# A nanobody against a winged helix-turn-helix domain from Anaerobutyricum

A tyrosine stands at the centre of this site, at the start of a helix, where it offers a binder both an aromatic face and a hydroxyl group. The target is a winged helix-turn-helix domain-containing protein from Anaerobutyricum, possibly one domain of a longer protein. Folds of this family commonly bind DNA.

Target sequence: MEDTTKIIETIHGHPYYTNKQLAETFGVSLGTVHRRKVGIEKEQKRYGKYALISCGTNLYAYIDYDKYHKDLEDPVMRKHVPDYDPMQVAEACGYGKRVRMLK

Starting nanobody: QVQLQESGGGLVQAGGSLRLSCAASGSTFGIFAMGWYRQAPGKEREFVAAILLFGLTNYADSVKGRFTISRDNAKNTVYLQMNSLKPEDTAVYYCAVTLIRDLDRKYWGQGTQVTVSS

Here is the predicted structure of the unmutated complex.
Amino acid sequence: MEDTTKIIETIHGHPYYTNKQLAETFGVSLGTVHRRKVGIEKEQKRYGKYALISCGTNLYAYIDYDKYHKDLEDPVMRKHVPDYDPMQVAEACGYGKRVRMLK
Amino acid sequence: QVQLQESGGGLVQAGGSLRLSCAASGSTFGIFAMGWYRQAPGKEREFVAAILLFGLTNYADSVKGRFTISRDNAKNTVYLQMNSLKPEDTAVYYCAVTLIRDLDRKYWGQGTQVTVSS
């Protein structure tokens, strides 16, 4: 599974992290990672069928789900969740070519 | 609460090399992306390079093959090795970090001047 961290060579710029990498990144237990992955799988219309693969989880999908999982589970709040935009998540991770200066 | 301290800028002749460093301190838990941006006089700040927690890198097309980004997670420090410098690389270089819990906000260093003379 040596190629799961390469953006361009794996799935057109989408990095995939292992469960251990996700737990370390978010400072959570492996149990929490498992629960998030179950939730991502239930949201296949939002994340697509390749968000979870045998060697990892699409990092952008995981970031988005971690942010919105409670709202996605609430039928009222779901209407207010922004559409998933993996390119916006990628840009927040430092792939943007322009940044407004924050004062 | 993240504080960034940059170093390594200076004056260098075209074709030369410089290495920039940026150390993060303070509330460093959750630092996810570390990177470099630059701003030349009269231009907008532009992306140079970024590196994620587990080593995934991205570079602006204008610096690919000449610049190398790396990080030392134990020291919360990011480096930019700049080789084959050109006068158009002259700019103030800014270190930037993002936290995994707030990717909409970047924390910035004060900037370090890099001047490449012909």

Residues are numbered sequentially along each chain as shown. The tyrosine is Tyr17 of the target. Around it lie Gln21, Glu24, Thr25 and Phe26, the greasy pair Leu59 and Ile63, and a loop running from Cys93 through Tyr95 to Val99. In the starting model, the nanobody's Phe32 and Phe54 both contact Tyr17, Leu52 and Leu56 lie against Pro15 and Tyr95, and Ile100 reaches Thr25, Phe26 and Ile63.

Structures and outcomes alike are computed, not measured: each change in binding is read from how favorably a structure prediction model rates that variant's interface. Each step is compared with the parent, the best design so far.

## I100K

The mutation is in CDR3. In the parent, Ile100 sits against Thr25, Phe26 and Ile63 of the target.

I100K vs. the parent: much weaker, by prediction. The parent stays. The model no longer places this part of the complex reliably, so Lys100 has no contacts to read. A likely reason is that a charged lysine is a poor substitute for a greasy side chain beside Phe26 and Ile63.

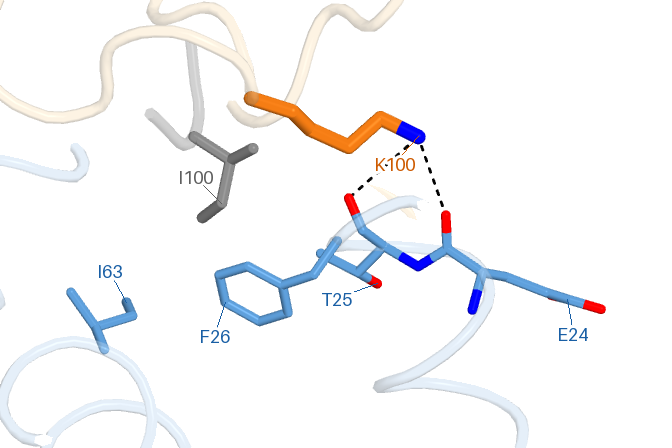
Close-up of I100K, with the old side chain gray, the new one orange and target residues, including Thr25, Phe26 and Ile63, blue. The close-ups each come from a single predicted structure, whose polar contacts are dashed; a bond that most other predictions lack is treated as absent in the text.

## A33S and L56F

Two mutations arrive together. Ala33, in CDR1, touches Cys93 of the target; Leu56, in CDR2, touches Pro15 and Tyr95.

Regarding the target, the A33S and L56F variant is predicted to be a better binder than the parent, and it becomes the new parent. The Ser33 side chain now hydrogen-bonds to the backbone of Cys93, and Phe56 covers His14 as well as Pro15 and Tyr95. The whole pose shifts: the backbone of Leu53 gains a hydrogen bond to Tyr17, while Ile100 leaves Ile63 and Arg101 loses its bonds to Phe26 and Asp66. The added hydrogen bond and the larger aromatic surface may both help, but the step does not separate them.

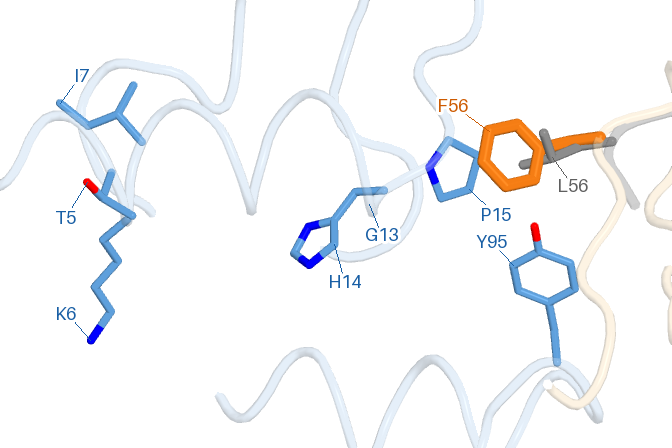
Close-up of L56F, with target residues including His14, Pro15 and Tyr95.

## T57G

Thr57 is in CDR2. Its backbone, not its side chain, hydrogen-bonds to Tyr95 of the target.

T57G appears to have no effect on predicted binding to the target, and the parent stays. Gly57 makes no lasting contact, and the Leu53 backbone loses its bond to Tyr17. In exchange, Phe32 reaches Ile63 and Phe54 reaches Thr5. These new contacts may offset the lost bonds; the threonine side chain itself had no listed contact to lose.

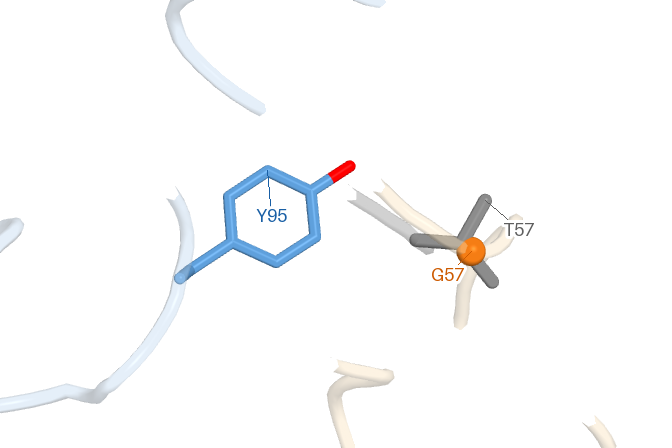
Close-up of T57G beside Tyr95 of the target.

## L53F

Leu53, in CDR2, does two things in the parent: its backbone hydrogen-bonds to Tyr17, and its side chain rests on Thr25 of the target.

The complex between the target and the L53F variant is predicted to bind less tightly than the parent, which stays. Phe53 turns up against Glu24 instead, without the bond to Tyr17, and neighboring Phe32 trades Tyr17 for Ile63. The bulkier ring probably does not fit where the leucine sat.

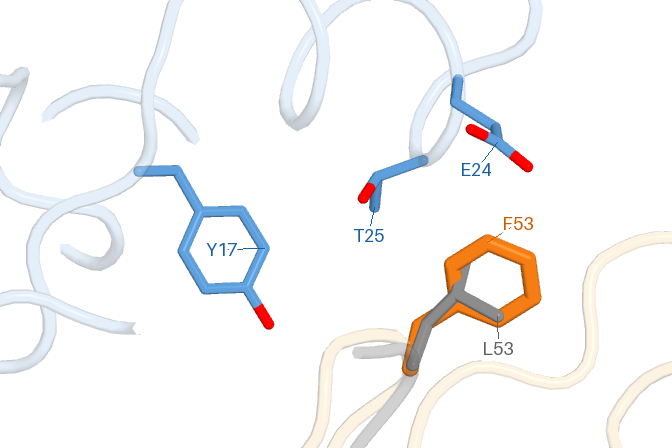
Close-up of L53F, with Tyr17, Glu24 and Thr25 of the target.

## D104G and K106R

Both mutations are in CDR3. Asp104 is only marginally in contact with Lys67 of the target, while the Lys106 side chain hydrogen-bonds to the backbone of Glu91.

There is reason to expect, from the model, that D104G and K106R together make binding to the target stronger. This variant is the new parent. Gly104 forms a backbone-to-backbone hydrogen bond with Ala92, and Arg106 keeps the bond to Glu91. Elsewhere, Tyr37 gains Val99, Phe47 gains Lys97, and Phe56 moves from Tyr95 to Tyr17. Glycine, having no side chain, may let the loop come closer to Ala92, though the share owed to each mutation is unknown.

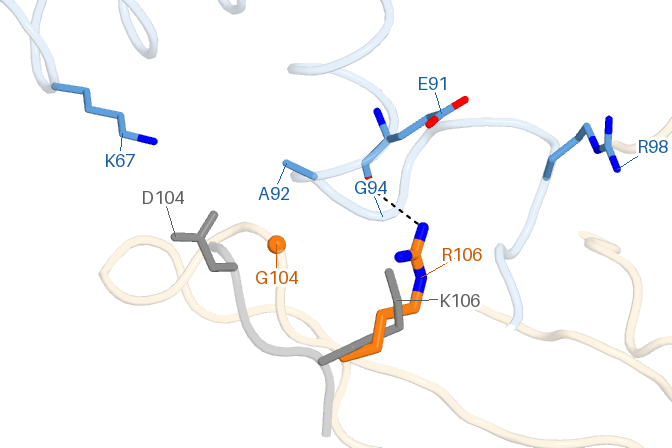
Close-up of D104G and K106R, with target residues including Lys67, Glu91 and Ala92.

## F54E and G104T

Phe54, in CDR2, covers Tyr17, Gln21 and Glu24 of the target. Gly104 holds its backbone bond to Ala92. Both change here.

F54E with G104T is likely, relative to the parent, strongly detrimental to predicted binding of the target. The parent stays. Neither new residue is placed with any certainty. Glu54 would bring a negative charge towards Glu24, a plausible source of repulsion, but the threonine at 104 could also contribute.

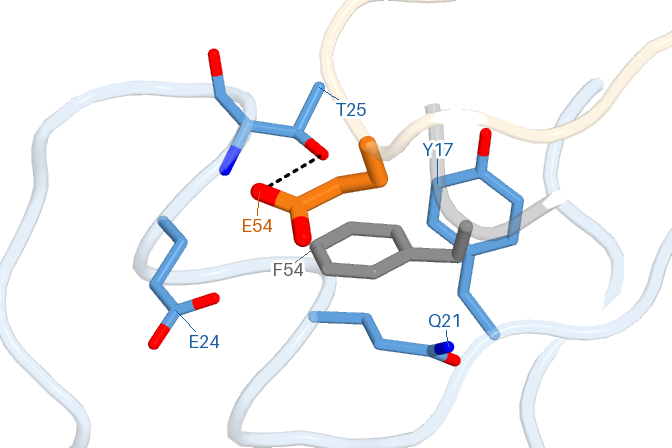
Close-up of F54E, with target residues including Tyr17, Gln21 and Glu24.

## F54I and F56W

This step changes two CDR2 aromatics: Phe54, on Tyr17, Gln21 and Glu24, and Phe56, on Pro15 and Tyr17 of the target.

F54I and F56W vs. the parent: much weaker, by prediction. The parent stays. Ile54 keeps Tyr17 and Gln21 but loses Glu24, while Trp56 holds Pro15 and swaps Tyr17 for Tyr16. One reading is that isoleucine, smaller and not aromatic, covers the helix less well, but the tryptophan may share the blame.

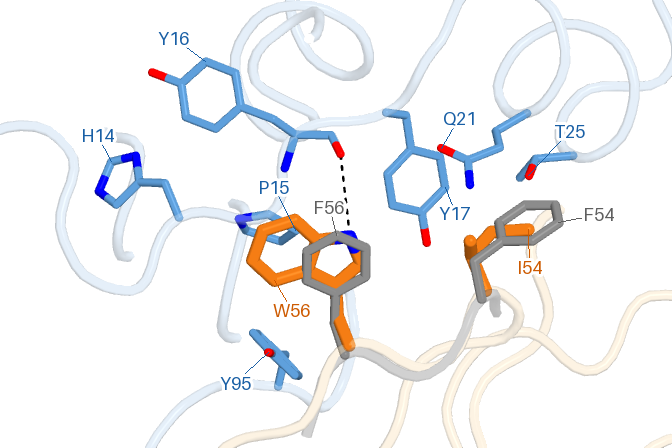
Close-up of F54I and F56W, with target residues including Pro15, Tyr16, Tyr17 and Gln21.

## L103M

Leu103, in CDR3, lies against Ile63, Ala92 and Cys93 of the target.

Regarding the target, the L103M variant is predicted to be as good a binder as the parent, which stays. Met103 keeps Ile63 and Cys93 and gives up Ala92. Small exchanges follow: Ser33 touches Gly94 and Asn58 touches Lys97, while Phe47 leaves Gly96. Leucine and methionine are both greasy and of similar size, which probably explains the even result.

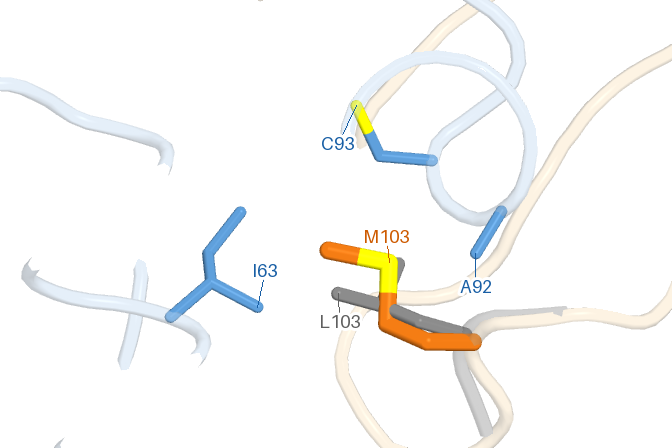
Close-up of L103M, with Ile63, Ala92 and Cys93 of the target.

## R101K

Arg101, in CDR3, has no lasting contact with the target in the parent.

R101K appears to improve predicted binding to the target, and the variant becomes the new parent. Lys101 makes no lasting contact either, and the only listed change is a loss, Trp108 leaving Val99. The positive charge is preserved, but the contacts do not explain the gain.

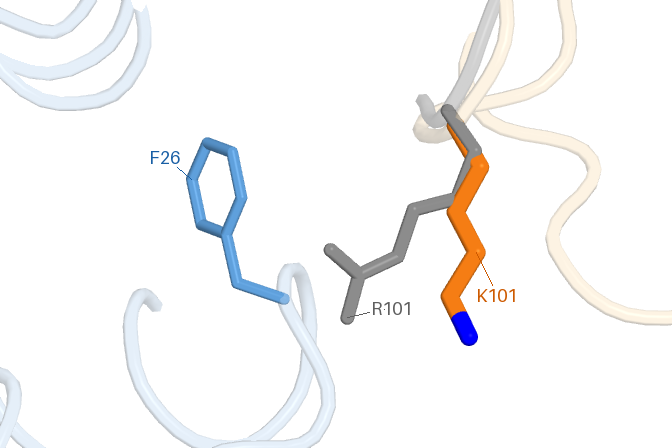
Close-up of R101K near Phe26 of the target.

## L52F and T57P

Leu52, in CDR2, sits against Pro15 and Tyr95 of the target, and the backbone of neighboring Thr57 hydrogen-bonds to Tyr95. Both residues change.

The complex between the target and the L52F and T57P variant is predicted to bind less tightly than the parent, which stays. Phe52 keeps Pro15 and turns to Leu59, Tyr60 and Cys93; Pro57 touches nothing steadily. Phe47 gains Tyr95 and the Phe54 backbone bonds to Tyr17, but the hydrogen bonds from Leu53 to Tyr17, Asn58 to Tyr95 and Tyr59 to Lys97 all disappear. That net loss of hydrogen bonds may outweigh the new greasy contacts, whichever mutation causes it.

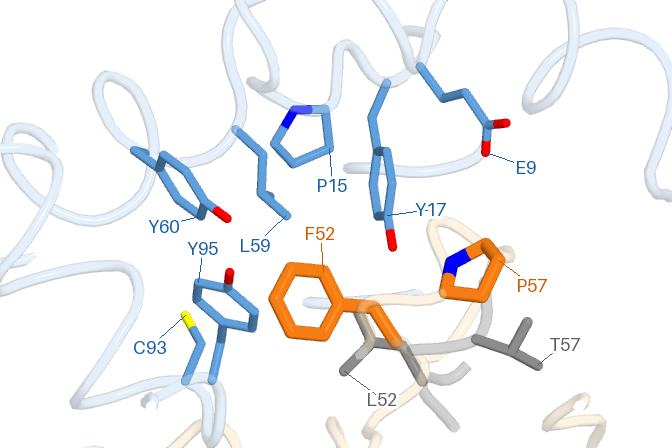
Close-up of L52F and T57P, with target residues including Pro15, Leu59, Tyr60 and Tyr95.

## F54S

Phe54 changes alone here, from its place over Tyr17, Gln21 and Glu24 of the target.

There is reason to expect, from the model, that F54S makes binding to the target much weaker. The parent stays. Ser54 hydrogen-bonds to Tyr17 and still touches it, but Gln21 and Glu24 are left uncovered. Phe32 also loses Tyr17 and Leu59, and Leu52 loses Pro15. A small polar side chain probably cannot replace the broad surface of a phenylalanine.

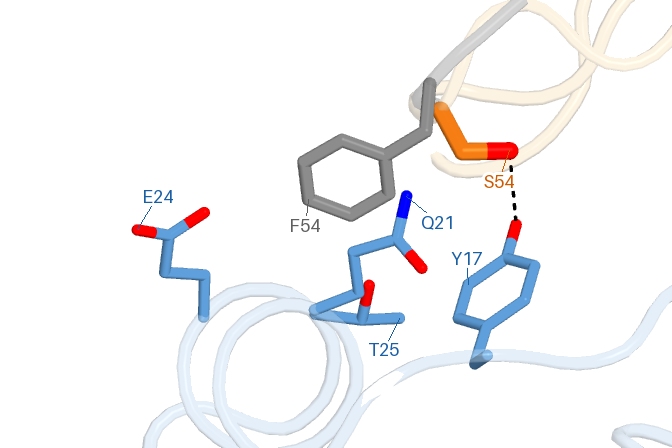
Close-up of F54S, with target residues including Tyr17, Gln21 and Glu24.

## F54M

The same phenylalanine, with the same three target neighbors, now becomes a methionine.

F54M is likely, relative to the parent, strongly detrimental to predicted binding of the target. The parent stays. Met54 still reaches Tyr17, Gln21 and Glu24, yet Leu52 loses Pro15, and the backbones of Leu53 and Tyr59 lose their bonds to Tyr17 and Lys97. Methionine is greasy and long but not aromatic, so the ring itself may matter at this position.

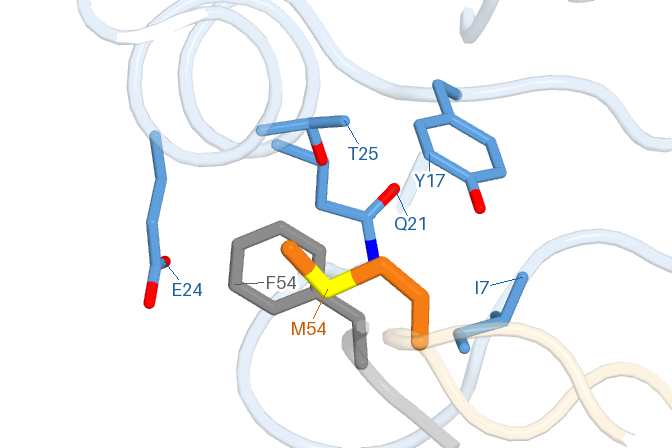
Close-up of F54M, with target residues including Tyr17, Gln21 and Glu24.

## S33A and I100V

The Ser33 side chain hydrogen-bonds to the backbone of Cys93, and Ile100 lies against Thr25 and Phe26 of the target. Both are trimmed slightly.

S33A and I100V vs. the parent: weaker, by prediction. The parent stays. Ala33 now touches Gly94, and Val100 keeps both of its neighbors. Phe56 gains Tyr95, but the Leu53 backbone loses Tyr17 and Leu103 loses Ala92. Alanine's side chain cannot make the serine's hydrogen bond, which may account for part of the loss; the smaller valine may add to it.

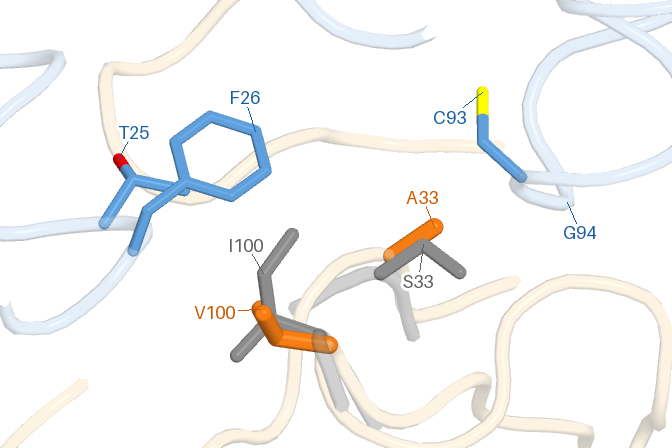
Close-up of S33A and I100V, with Thr25, Phe26, Cys93 and Gly94 of the target.

## L52Q and G104N

Leu52 rests on Pro15 and Tyr95 of the target, and Gly104 shares its backbone bond with Ala92. Both mutate.

Regarding the target, the L52Q and G104N variant is predicted to be a much worse binder than the parent, which stays. Gln52 hydrogen-bonds to Tyr17 and Tyr60 and keeps Tyr95, but leaves Pro15. Asn104 loses the bond to Ala92 and only grazes Lys67. Other losses include the bonds from Leu53 to Tyr17 and from Asn58 to Tyr95. A polar side chain may suit the greasy Pro15 surface poorly, but the change at 104 is an equally open explanation.

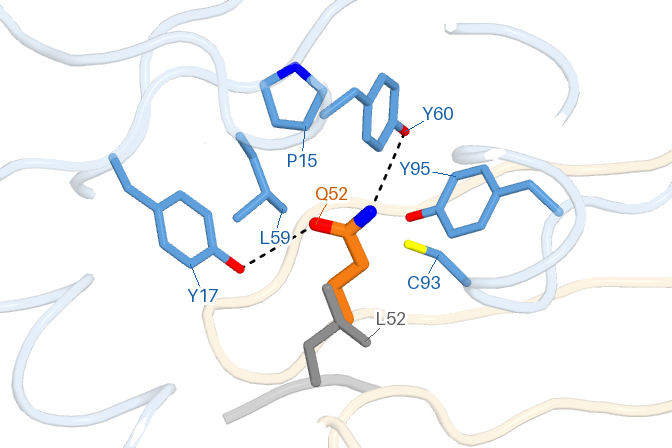
Close-up of L52Q, with target residues including Pro15, Tyr17, Tyr60 and Tyr95.

## L52Q and L53E

Here L52Q comes with a change next door. Leu52 has the contacts just described; Leu53 rests on Thr25 of the target and bonds to Tyr17 through its backbone.

L52Q and L53E together appear to impair predicted binding to the target severely. The parent stays. Gln52 bonds to Tyr17 and also touches Tyr95, and Glu53 bonds to Thr25. Meanwhile Phe32 and Phe56 both leave Tyr17, and Phe47 trades Lys97 for Tyr95. The new polar contacts probably do not repay the greasy ones lost, though the two mutations cannot be judged separately.

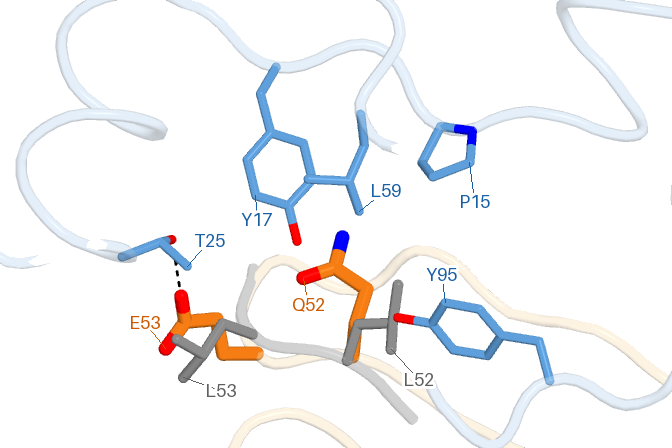
Close-up of L52Q and L53E, with target residues including Pro15, Tyr17, Thr25 and Tyr95.

## L52T

Leu52 now changes alone, again from its place against Pro15 and Tyr95 of the target.

The complex between the target and the L52T variant is predicted to bind far less tightly than the parent, which stays. The model gives no dependable position for Thr52. Threonine is smaller and more polar than leucine, so it probably fills the space by Pro15 and Tyr95 poorly.

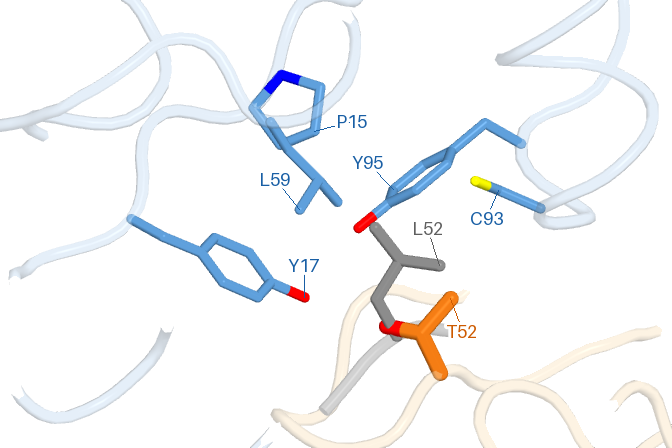
Close-up of L52T, with target residues including Pro15, Cys93 and Tyr95.

## F32Q and L103F

Phe32, in CDR1, touches Tyr17, Thr25, Leu59 and Cys93 of the target. Leu103 touches Ile63, Ala92 and Cys93. Both change.

There is reason to expect, from the model, that F32Q and L103F together make binding to the target much weaker. The parent stays. Gln32 keeps only a hydrogen bond to Tyr17, whereas Phe103 retains all three of its neighbors. The backbone bonds of Leu53 and Tyr59 vanish, as does the salt bridge between Arg106 and Glu91. The loss of Phe32's wide greasy contact is the likelier cause, but L103F is not cleared.

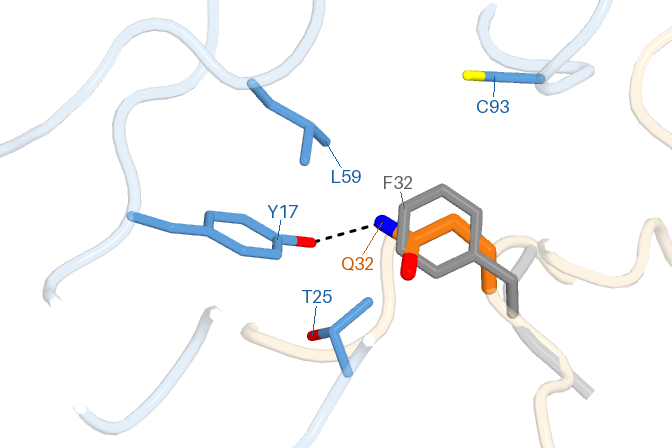
Close-up of F32Q, with Tyr17, Thr25, Leu59 and Cys93 of the target.

## S33Q

Ser33 hydrogen-bonds through its side chain to the backbone of Cys93 of the target.

S33Q is likely, relative to the parent, neutral for predicted binding of the target, and the parent stays. The Gln33 side chain bonds to the backbone of Gly94 instead and touches both Cys93 and Gly94; Tyr37 also gains a bond to the Gly94 backbone. One polar side chain seems to stand in for another here.

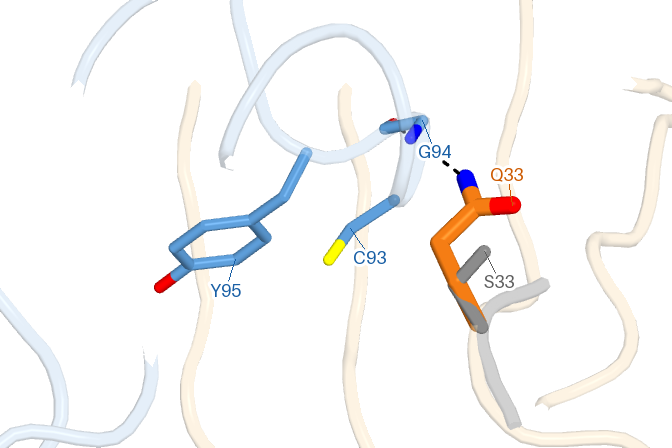
Close-up of S33Q, with Cys93, Gly94 and Tyr95 of the target.

## The final design

The best design is the parent left by R101K. It carries A33S, L56F, R101K, D104G and K106R, and is predicted to bind far better than the starting nanobody.

Final nanobody: QVQLQESGGGLVQAGGSLRLSCAASGSTFGIFSMGWYRQAPGKEREFVAAILLFGFTNYADSVKGRFTISRDNAKNTVYLQMNSLKPEDTAVYYCAVTLIKDLGRRYWGQGTQVTVSS

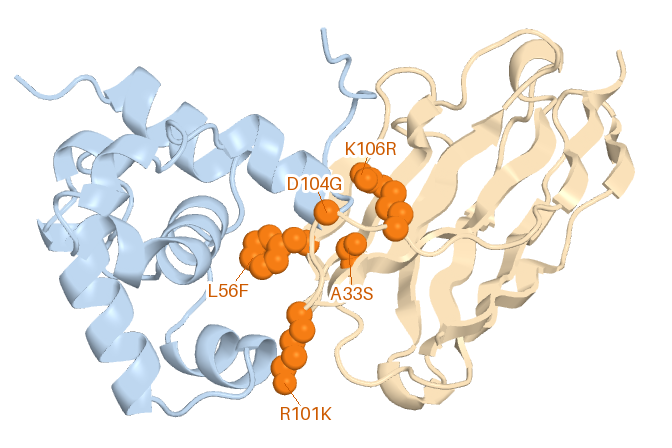
The whole final complex, target pale blue and binder pale orange, with the side chains that differ from the start as orange spheres.

## What this target wants from a binder

The predictions favor an aromatic and greasy surface centred on the target's Tyr17. Position 54 is the strictest: phenylalanine is preferred, and serine or methionine alone costs a great deal. Isoleucine and glutamate fare as badly, though each was tried with a second mutation. Phe32 probably matters for similar reasons, but its only test was also a paired one.

Leucine is favored at 52, against Pro15 and Tyr95. Threonine alone is strongly disfavored, and the paired glutamine and phenylalanine variants also lose. Leucine at 53 is better than phenylalanine. At 100 a greasy side chain suits Thr25 and Phe26, and lysine does not. Position 103 accepts leucine or methionine.

Near the Cys93 to Tyr95 loop, a polar side chain at 33 works as serine or glutamine; alanine does worse, but only in a pair. Phenylalanine at 56, glycine at 104 and arginine at 106 all belong to favored combinations, so their separate worth is unproven. Lysine at 101 helps for reasons the contacts do not show.

What to avoid, then, is charge at position 100, anything but phenylalanine at 54, and small or polar replacements for Leu52. New hydrogen bonds to Tyr17 did not rescue the variants that gave up greasy contact to make them.